The binder in this exercise, an antibody Fv, covers a mostly helical face of an HPr domain-containing protein from Collinsella. One stretch of that face offers an arginine, an aspartate and a tyrosine, and another offers a methionine flanked by acidic side chains.

Target sequence: MIKFQHLIEAEEGLHARPVADVAYTLNKCSSDVQITFNGKTASGRDLMEMLGLNANKGDLIDVLIVGGNEEETKEALLKVLP

Starting design: VH: EVKLEESGGGLVQPGGSMKLSCVASRFPFERVYMNWVRQSPEKGLEWVAQINTELDDYATHYAESVKGRFTISRDDSKSSVYLQMNNLRAEDTGIYYCTGMESLNWGQGTLVTVSA VL: DIVMTQAAPSVPVTPGESVSISCRSSKSLVNSEGKTLLYWFLQRPGQSPQLLIYRASKQVSGVPDRFSGSGSGTAFTLRISRVEAEDVGVYYCMQYLEFPYTFGAGTKLELK

This is the structural model for those sequences.
């Protein structure tokens, strides 16, 4: 498994467009990804759960990658995380 | 702000045809399944059709009452979803909404009236 | 097709009261991932439906905390605590488990 933290830099935060890009990317990946913020956990493939995190610019999110090609998943995810 | 805007409704005779359009702005259109939902006093809210994304080869799904008569399509370069409606019947009368993101987003609707 | 039943066509309330609106499905709405695919909408007069609650109990961002959803399987409740004038409209439940997606007939909330 891979664990890391990510600082949200996008002005609008983890909103509809970045969430959709993350979900789209992860549906092409072999790993399961969970993102946690403020005690809420979302599947990275799940648009509605991801929007529900309410993470904004300056917030630190926790990322957990499990199974499949974890390093490839991390590389792909970092290209689309805001 | 996210905006979905339907157009193309109006008055049409039974057996006629009509094409509805919905344009999205500030919306990740190409990543999101799009649906048409209609509303009438007689039947309430009815799901009509869904079109998926490139990941699903743009698969389509239809309510039984419209299969063979309606065709949903999309143009991702124009952030637009369409509903081609053929052989219209009186029971197709209603307000037609486009929706996305598990019904999080709705347009304001376009009225279709099928009347002799 | 999954039949969605809202037994009460209308519910009169006094402002400040709490109310519950019921919805039942003809089959379990739990999918293979354990998610309950039940959605609640409010349609205010002259407006399109607005999603309030997704997946039975999850509140859409920006929806007031006085709206909450509960239930699992085939029986669901939308609770509105301390009803306000802006809550007037028709409340619909919808299932998103399988095609065709289906809605309840609606429950109209009316202020006395």

All structures and effects on binding here come from computation, and none has been measured. Numbering runs sequentially along each chain shown, without an antibody numbering scheme. Binder residues carry the prefix VH or VL, and all others belong to the target.

At the start, CDR-H1 lies against target A16, R17, A20, D21 and Y24, and CDR-H2 reaches Y24 and K28. CDR-H3 and VL gather around target M48 and its neighbours D46 and E49. Each round changes the reference, meaning the best design so far, and its substitutions are kept only if the variant is predicted to be better.

Problem 1. VL R55, in CDR-L2, forms salt bridges with target D46 and E49. If VL R55K goes into the binder, is the modelled complex more or less stable?

Solution. About equally stable, so the reference stands. Lysine makes the same salt bridges, while VH E102 comes near the like charge of target D46. The acidic patch seems to accept either positive side chain.

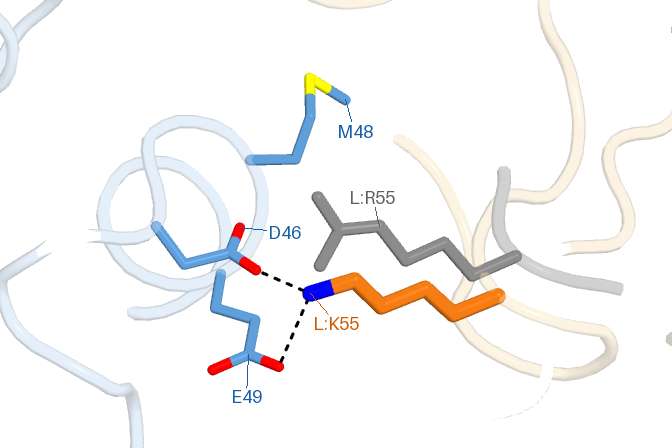
VL R55K beside target D46, M48 and E49, with the old side chain gray, the new one orange and target residues blue. Only one of the repeated predictions is pictured each time, with dashes for its possible hydrogen bonds; the description keeps to bonds found in a majority of the models.

Problem 2. VL Y54, a framework residue, rests against target M48 and hydrogen-bonds to its backbone. Does VL Y54M show enhanced predicted affinity over the reference?

Solution. No, it is greatly diminished. The variant cannot be placed on the target with confidence, so its contacts are unknown. A flexible methionine may be a poor replacement for a rigid ring that fits against target M48.

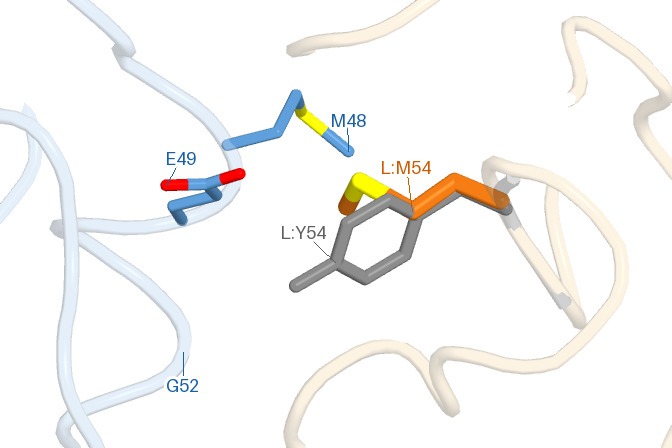
VL Y54M laid onto the earlier design's pose, with target M48, E49 and G52.

Problem 3. VH L55, in CDR-H2, leans on target Y24 and K28, while VH S103, in CDR-H3, has no lasting target contact. What outcome for binding would you anticipate from VH L55Q/S103G?

Solution. A large predicted improvement, and this variant becomes the reference. VH Q55 still lies against target Y24 and adds hydrogen bonds to its backbone and to N27. VH G103 stays out of contact. Elsewhere, VH E54 loses its hydrogen bond to target Y24, VH M101 leaves A16, and VH E102 nears D46. An amide plausibly suits this polar stretch of helix better than leucine, but the glycine may share the credit.

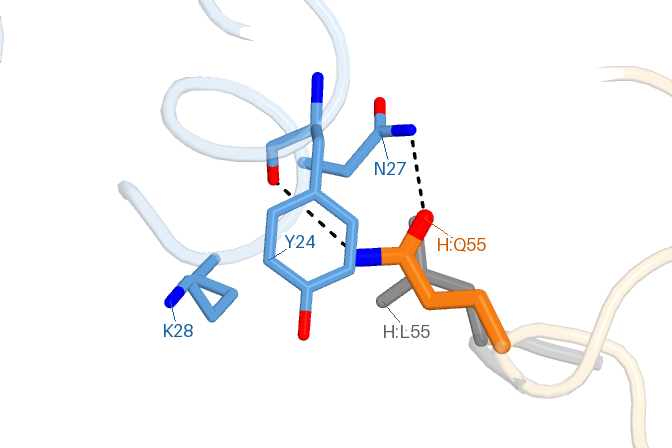
VH L55Q with target Y24, N27 and K28.

Problem 4. VH R31, in CDR-H1, forms a salt bridge with target D21 and lies along A20 and Y24, close to the like-charged R17. VH Q55 hydrogen-bonds to target N27 and the Y24 backbone. If the reference acquires VH R31Y/Q55L, which way does predicted binding move?

Solution. Sharply downward, most likely. VH Y31 keeps the packing but trades the salt bridge for a hydrogen bond to target D21. VH L55 touches target Y24 without any hydrogen bond. Both positions give up polar interactions, and either could be responsible.

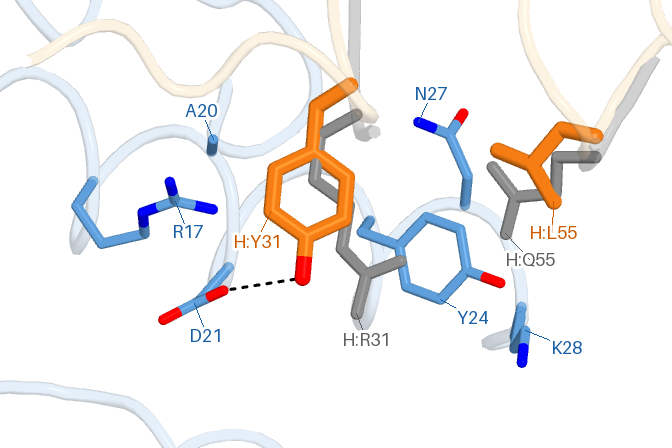
VH R31Y/Q55L with target R17, A20, D21, Y24, N27 and K28.

Problem 5. VH R31 pairs with target D21 and covers A20 and Y24. What is the expected binding outcome of VH R31V alone?

Solution. Probably much diminished binding. Valine still meets target A20 and Y24 but offers D21 nothing, and VH Q55 slips off Y24 toward N27. The salt bridge appears to be worth more than relief from the repulsion with target R17.

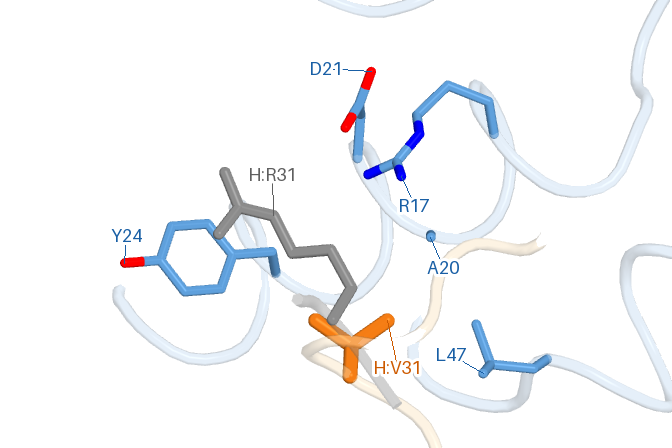
VH R31V with target R17, A20, D21, Y24 and L47.

Problem 6. VH L104, in CDR-H3, sits against target M48. Rate VH L104A as positive, negative or null for predicted affinity.

Solution. Negative, most likely. Alanine only grazes target M48, although VH Q55 gains some packing with N27. The methionine probably needs a nonpolar partner long enough to reach it.

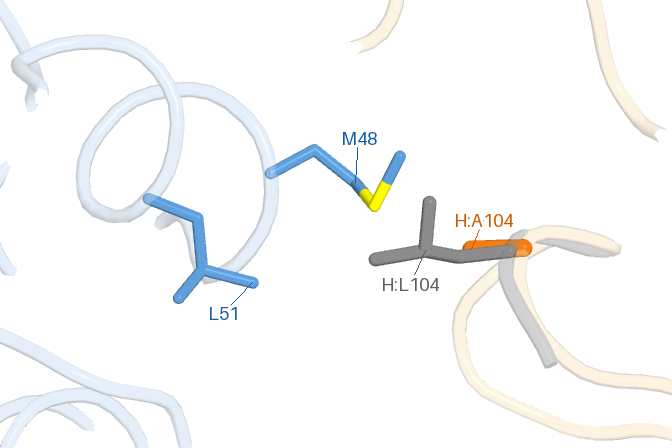
VH L104A with target M48 and L51.

Problem 7. VH R26, in CDR-H1, just brushes target E12. VL Y54 contacts both the side chain and the backbone of target M48. With VH R26Y and VL Y54F, is the modelled complex more or less stable?

Solution. About equally stable, and neither substitution is kept. VH Y26 has no settled contact. VL F54 still presses on target M48, without the hydrogen bond. Set beside the methionine variant, this suggests that the ring matters more than its hydroxyl, though the paired substitution could mask a small cost.

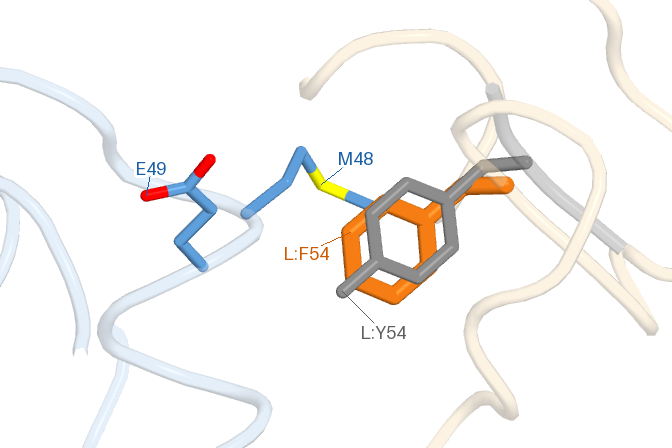
VL Y54F with target M48 and E49.

Problem 8. VH Q55 lies on target Y24 and hydrogen-bonds to its backbone and to N27. Does VH Q55V show enhanced predicted affinity?

Solution. No, it is diminished. Valine keeps contact with target Y24, but its side chain cannot hydrogen-bond. This single change supports the idea that the glutamine amide contributes something packing alone does not.

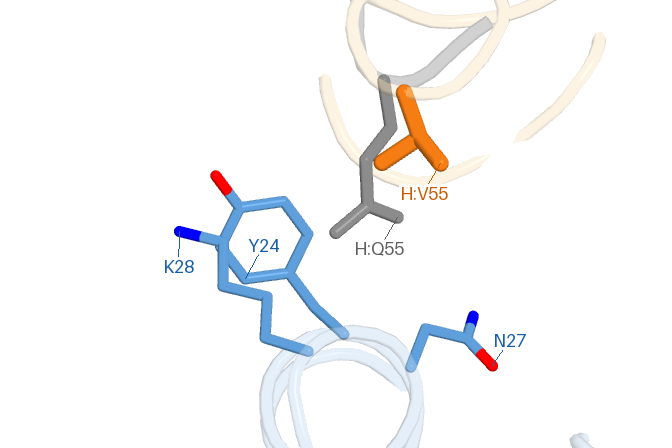
VH Q55V with target Y24, N27 and K28.

Problem 9. Neither VH G103 nor VL Y96, in CDR-L3, makes regular contact with the target. What would you anticipate for binding from VH G103F with VL Y96S?

Solution. Essentially no predicted change, so the reference stands. Neither new side chain engages the target. Both substitutions could be neutral, or their effects could cancel.

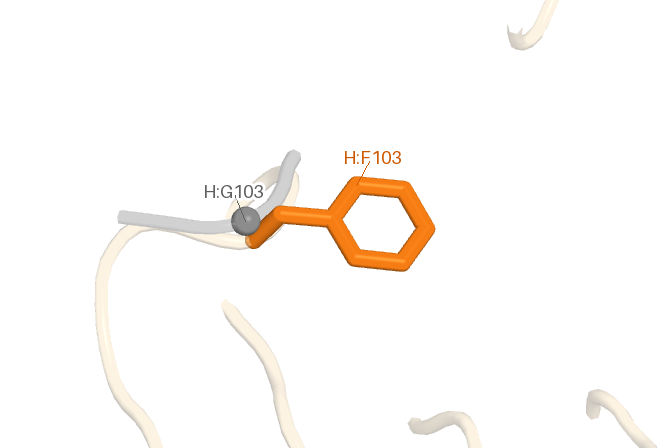
VH G103F, with no target residue close enough to be drawn.

Problem 10. VH P28, in CDR-H1, nestles against target A16, R17 and A20. VH E102, in CDR-H3, touches target M48 and sits near the like charge of D46. If the reference acquires VH P28L/E102M, which way does predicted binding move?

Solution. Far downward, most likely. No reliable binding pose emerges. The compact proline may shape CDR-H1 to fit the helix, but the decline cannot be assigned to either substitution.

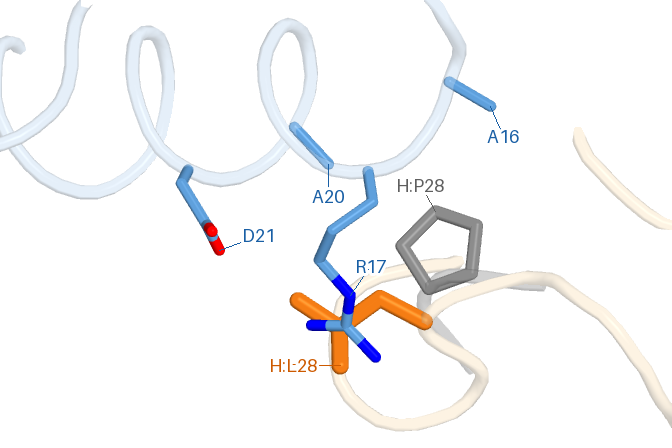
VH P28L laid onto the earlier design's pose, with target A16, R17, A20 and D21.

Problem 11. In CDR-L2, VL Q59 has no persistent target contact and VL S61 hydrogen-bonds to target N54. What is the expected binding outcome of VL Q59R/S61N?

Solution. Probably improved binding, and both substitutions enter the reference. VL N61 hydrogen-bonds to the backbone of target L51 and rests against N54, while VL R59 makes no steady contact. The longer reach of asparagine may help, as may extra positive charge facing an acidic region. This round does not separate them.

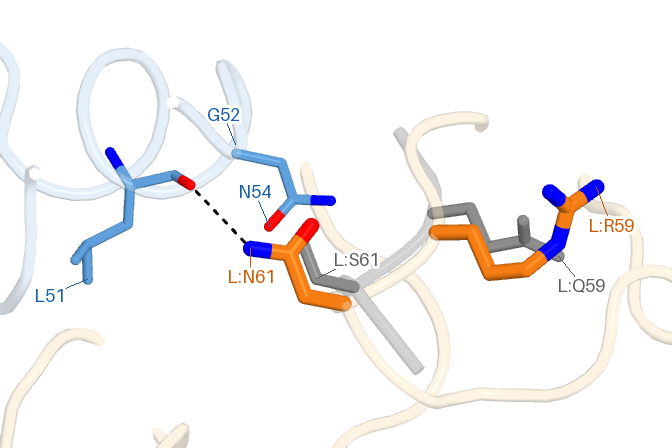
VL Q59R/S61N with target L51, G52 and N54.

Problem 12. VH R31 forms a salt bridge with target D21, and VL K35, in CDR-L1, does so with D46 and E49. Rate VH R31E with VL K35R as positive, negative or null for predicted affinity.

Solution. Strongly negative, most likely. The variant has no dependable pose. Placing a negative charge opposite target D21 is the likelier cause, since VL R35 keeps its charge, but neither substitution is tested alone.

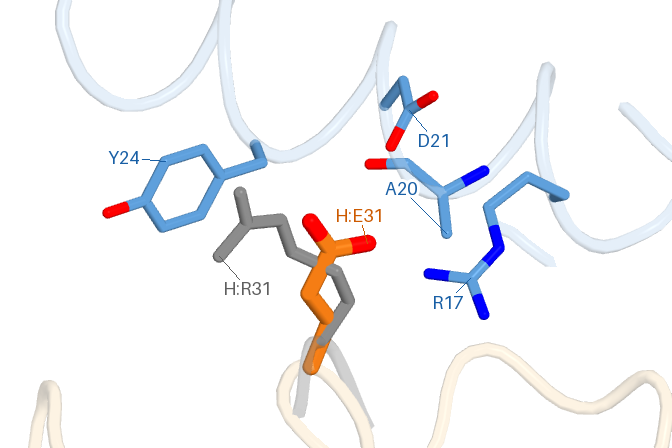
VH R31E with target R17, A20, D21 and Y24.

Problem 13. VH F27, in CDR-H1, only skims target R17. If VH F27Y goes into the binder, is the modelled complex more or less stable?

Solution. About equally stable, and it is not kept. A backbone hydrogen bond appears between VH Y27 and target R17, and VL K58 gains a salt bridge with E49. These extra contacts do not explain the flat result.

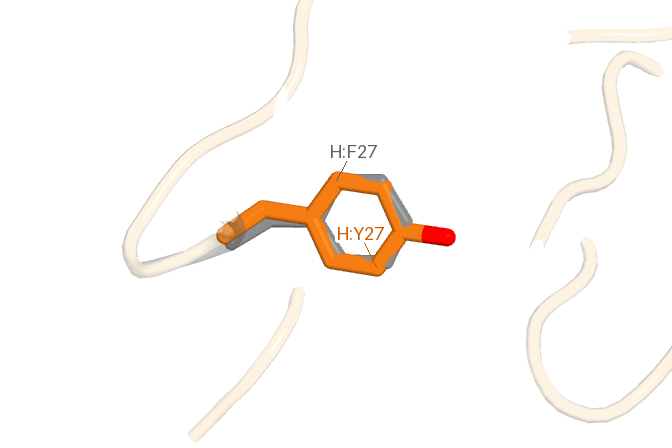
VH F27Y, with no target residue close enough to be drawn.

Problem 14. VH E30, in CDR-H1, forms a salt bridge with target R17. Does VH E30W show enhanced predicted affinity?

Solution. No, it is much diminished. Tryptophan lies against target Y24 instead, and VH Q55 loses its hydrogen bond to the Y24 backbone. VH R31 is no longer close to target R17, but that does not compensate. The glutamate probably anchors the loop while offsetting the positive charges around it.

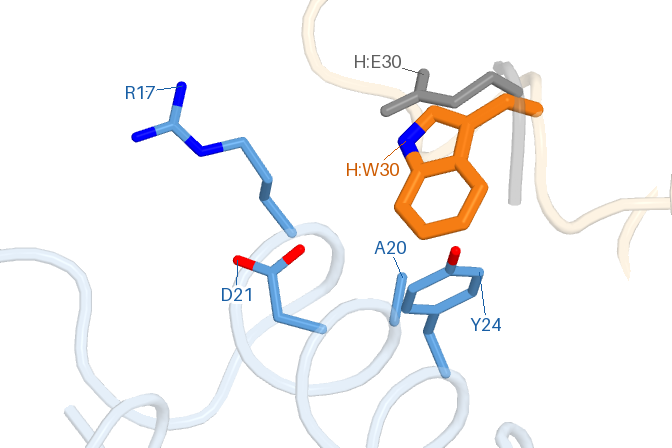
VH E30W with target R17, A20, D21 and Y24.

Problem 15. VL Y96 has no lasting contact with the target. What would you anticipate for binding from VL Y96S by itself?

Solution. A predicted improvement, giving a new reference. Serine makes no steady contact either, so the contacts offer no explanation, and an indirect effect on nearby loops is only a guess. The same substitution brings no gain in round 9, where both the accompanying substitution and the reference differ.

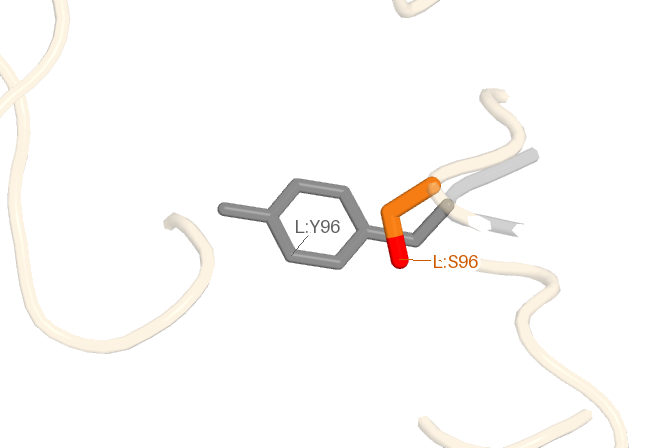
VL Y96S, with no target residue close enough to be drawn.

Problem 16. VH F27 lightly touches target R17, and VL Y54 lies on M48 and hydrogen-bonds to its backbone. If the reference acquires VH F27V and VL Y54W, which way does predicted binding move?

Solution. Downward, most likely. VH V27 remains marginal to target R17. VL W54 spreads across target M48 and E49 without the hydrogen bond. Phenylalanine also lacks that bond, so the bulk of tryptophan is a better suspect, as is the loss of the VH F27 ring.

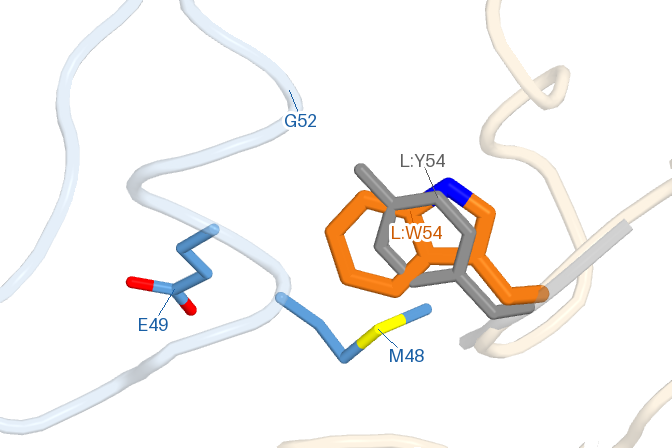
VL Y54W with target M48, E49 and G52.

Problem 17. VH F29, in CDR-H1, grazes target R17, and VH L104 sits against M48. What is the expected binding outcome of VH F29Y/L104E?

Solution. Probably much diminished binding. VH Y29 has no steady contact, and VH E104 makes only glancing contact with target M48 and L51. VH M101 reaches target L51, but VH Q55 lets go of N27. A carboxylate likely suits this nonpolar spot poorly, in line with the alanine result, although VH F29Y may also contribute.

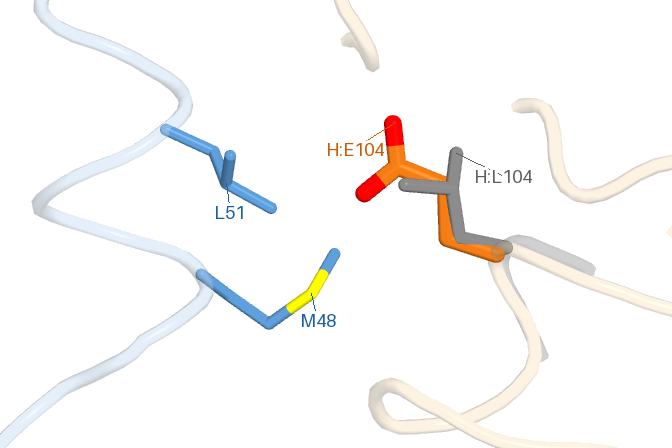
VH L104E with target M48 and L51.

Problem 18. VH F27 skims target R17, while VH R31 pairs with D21 and lies along A20 and Y24. Rate VH F27S/R31W as positive, negative or null for predicted affinity.

Solution. Strongly negative, most likely. VH S27 stays marginal, and VH W31 covers target A20 and Y24 with no salt bridge. VH Q55 loses target N27 and its bond to the Y24 backbone. The serine may play a part, but the result fits the other variants that remove the positive charge of VH R31.

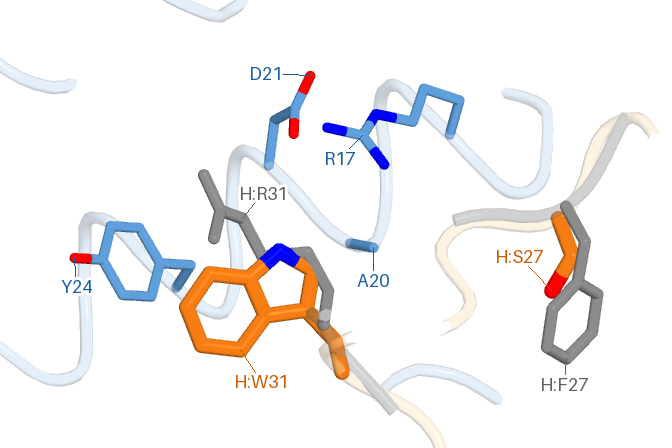
VH F27S/R31W with target R17, A20, D21 and Y24.

The best design overall is the reference from round 15, carrying VH L55Q/S103G and VL Q59R/S61N/Y96S. It is predicted to bind far better than the starting design, and its interface is modelled with confidence.

Final design: VH: EVKLEESGGGLVQPGGSMKLSCVASRFPFERVYMNWVRQSPEKGLEWVAQINTEQDDYATHYAESVKGRFTISRDDSKSSVYLQMNNLRAEDTGIYYCTGMEGLNWGQGTLVTVSA VL: DIVMTQAAPSVPVTPGESVSISCRSSKSLVNSEGKTLLYWFLQRPGQSPQLLIYRASKRVNGVPDRFSGSGSGTAFTLRISRVEAEDVGVYYCMQSLEFPYTFGAGTKLELK

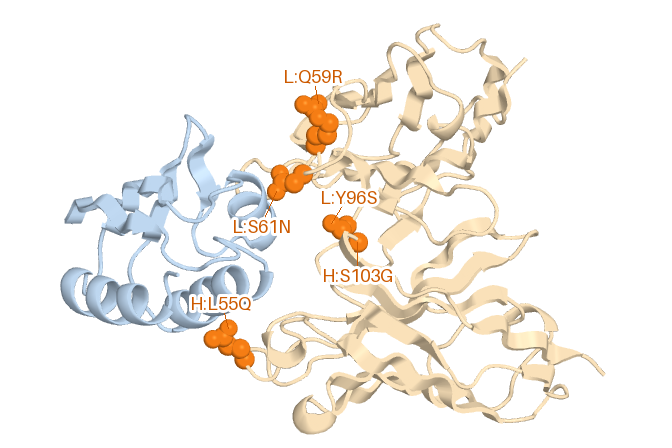
The whole final complex, with the target pale blue, the binder pale orange and the side chains that differ from the start as orange spheres.

Along the target helix from A16 to N27, the predictions favor matched charges and hydrogen bonds: glutamate at VH 30 for R17, arginine at VH 31 for D21, and glutamine at VH 55 for N27 and the Y24 backbone. VH P28 fits against the same helix, though it is never tested alone.

Around target M48, they favor nonpolar packing from leucine at VH 104 and a tyrosine-sized ring at VL 54. Target D46 and E49 are met by positive side chains at VL 35 and VL 55, and the latter accepts lysine or arginine. Asparagine at VL 61 reaches the target L51 backbone and arrives with arginine at VL 59 as a favorable pair. Serine at VL 96 is favored for reasons the contacts do not reveal.

The predictions argue against trading the polar side chains at VH 30, 31 and 55 for hydrophobic ones, facing target D21 with an acid, shortening or charging VH 104, and removing the ring at VL 54.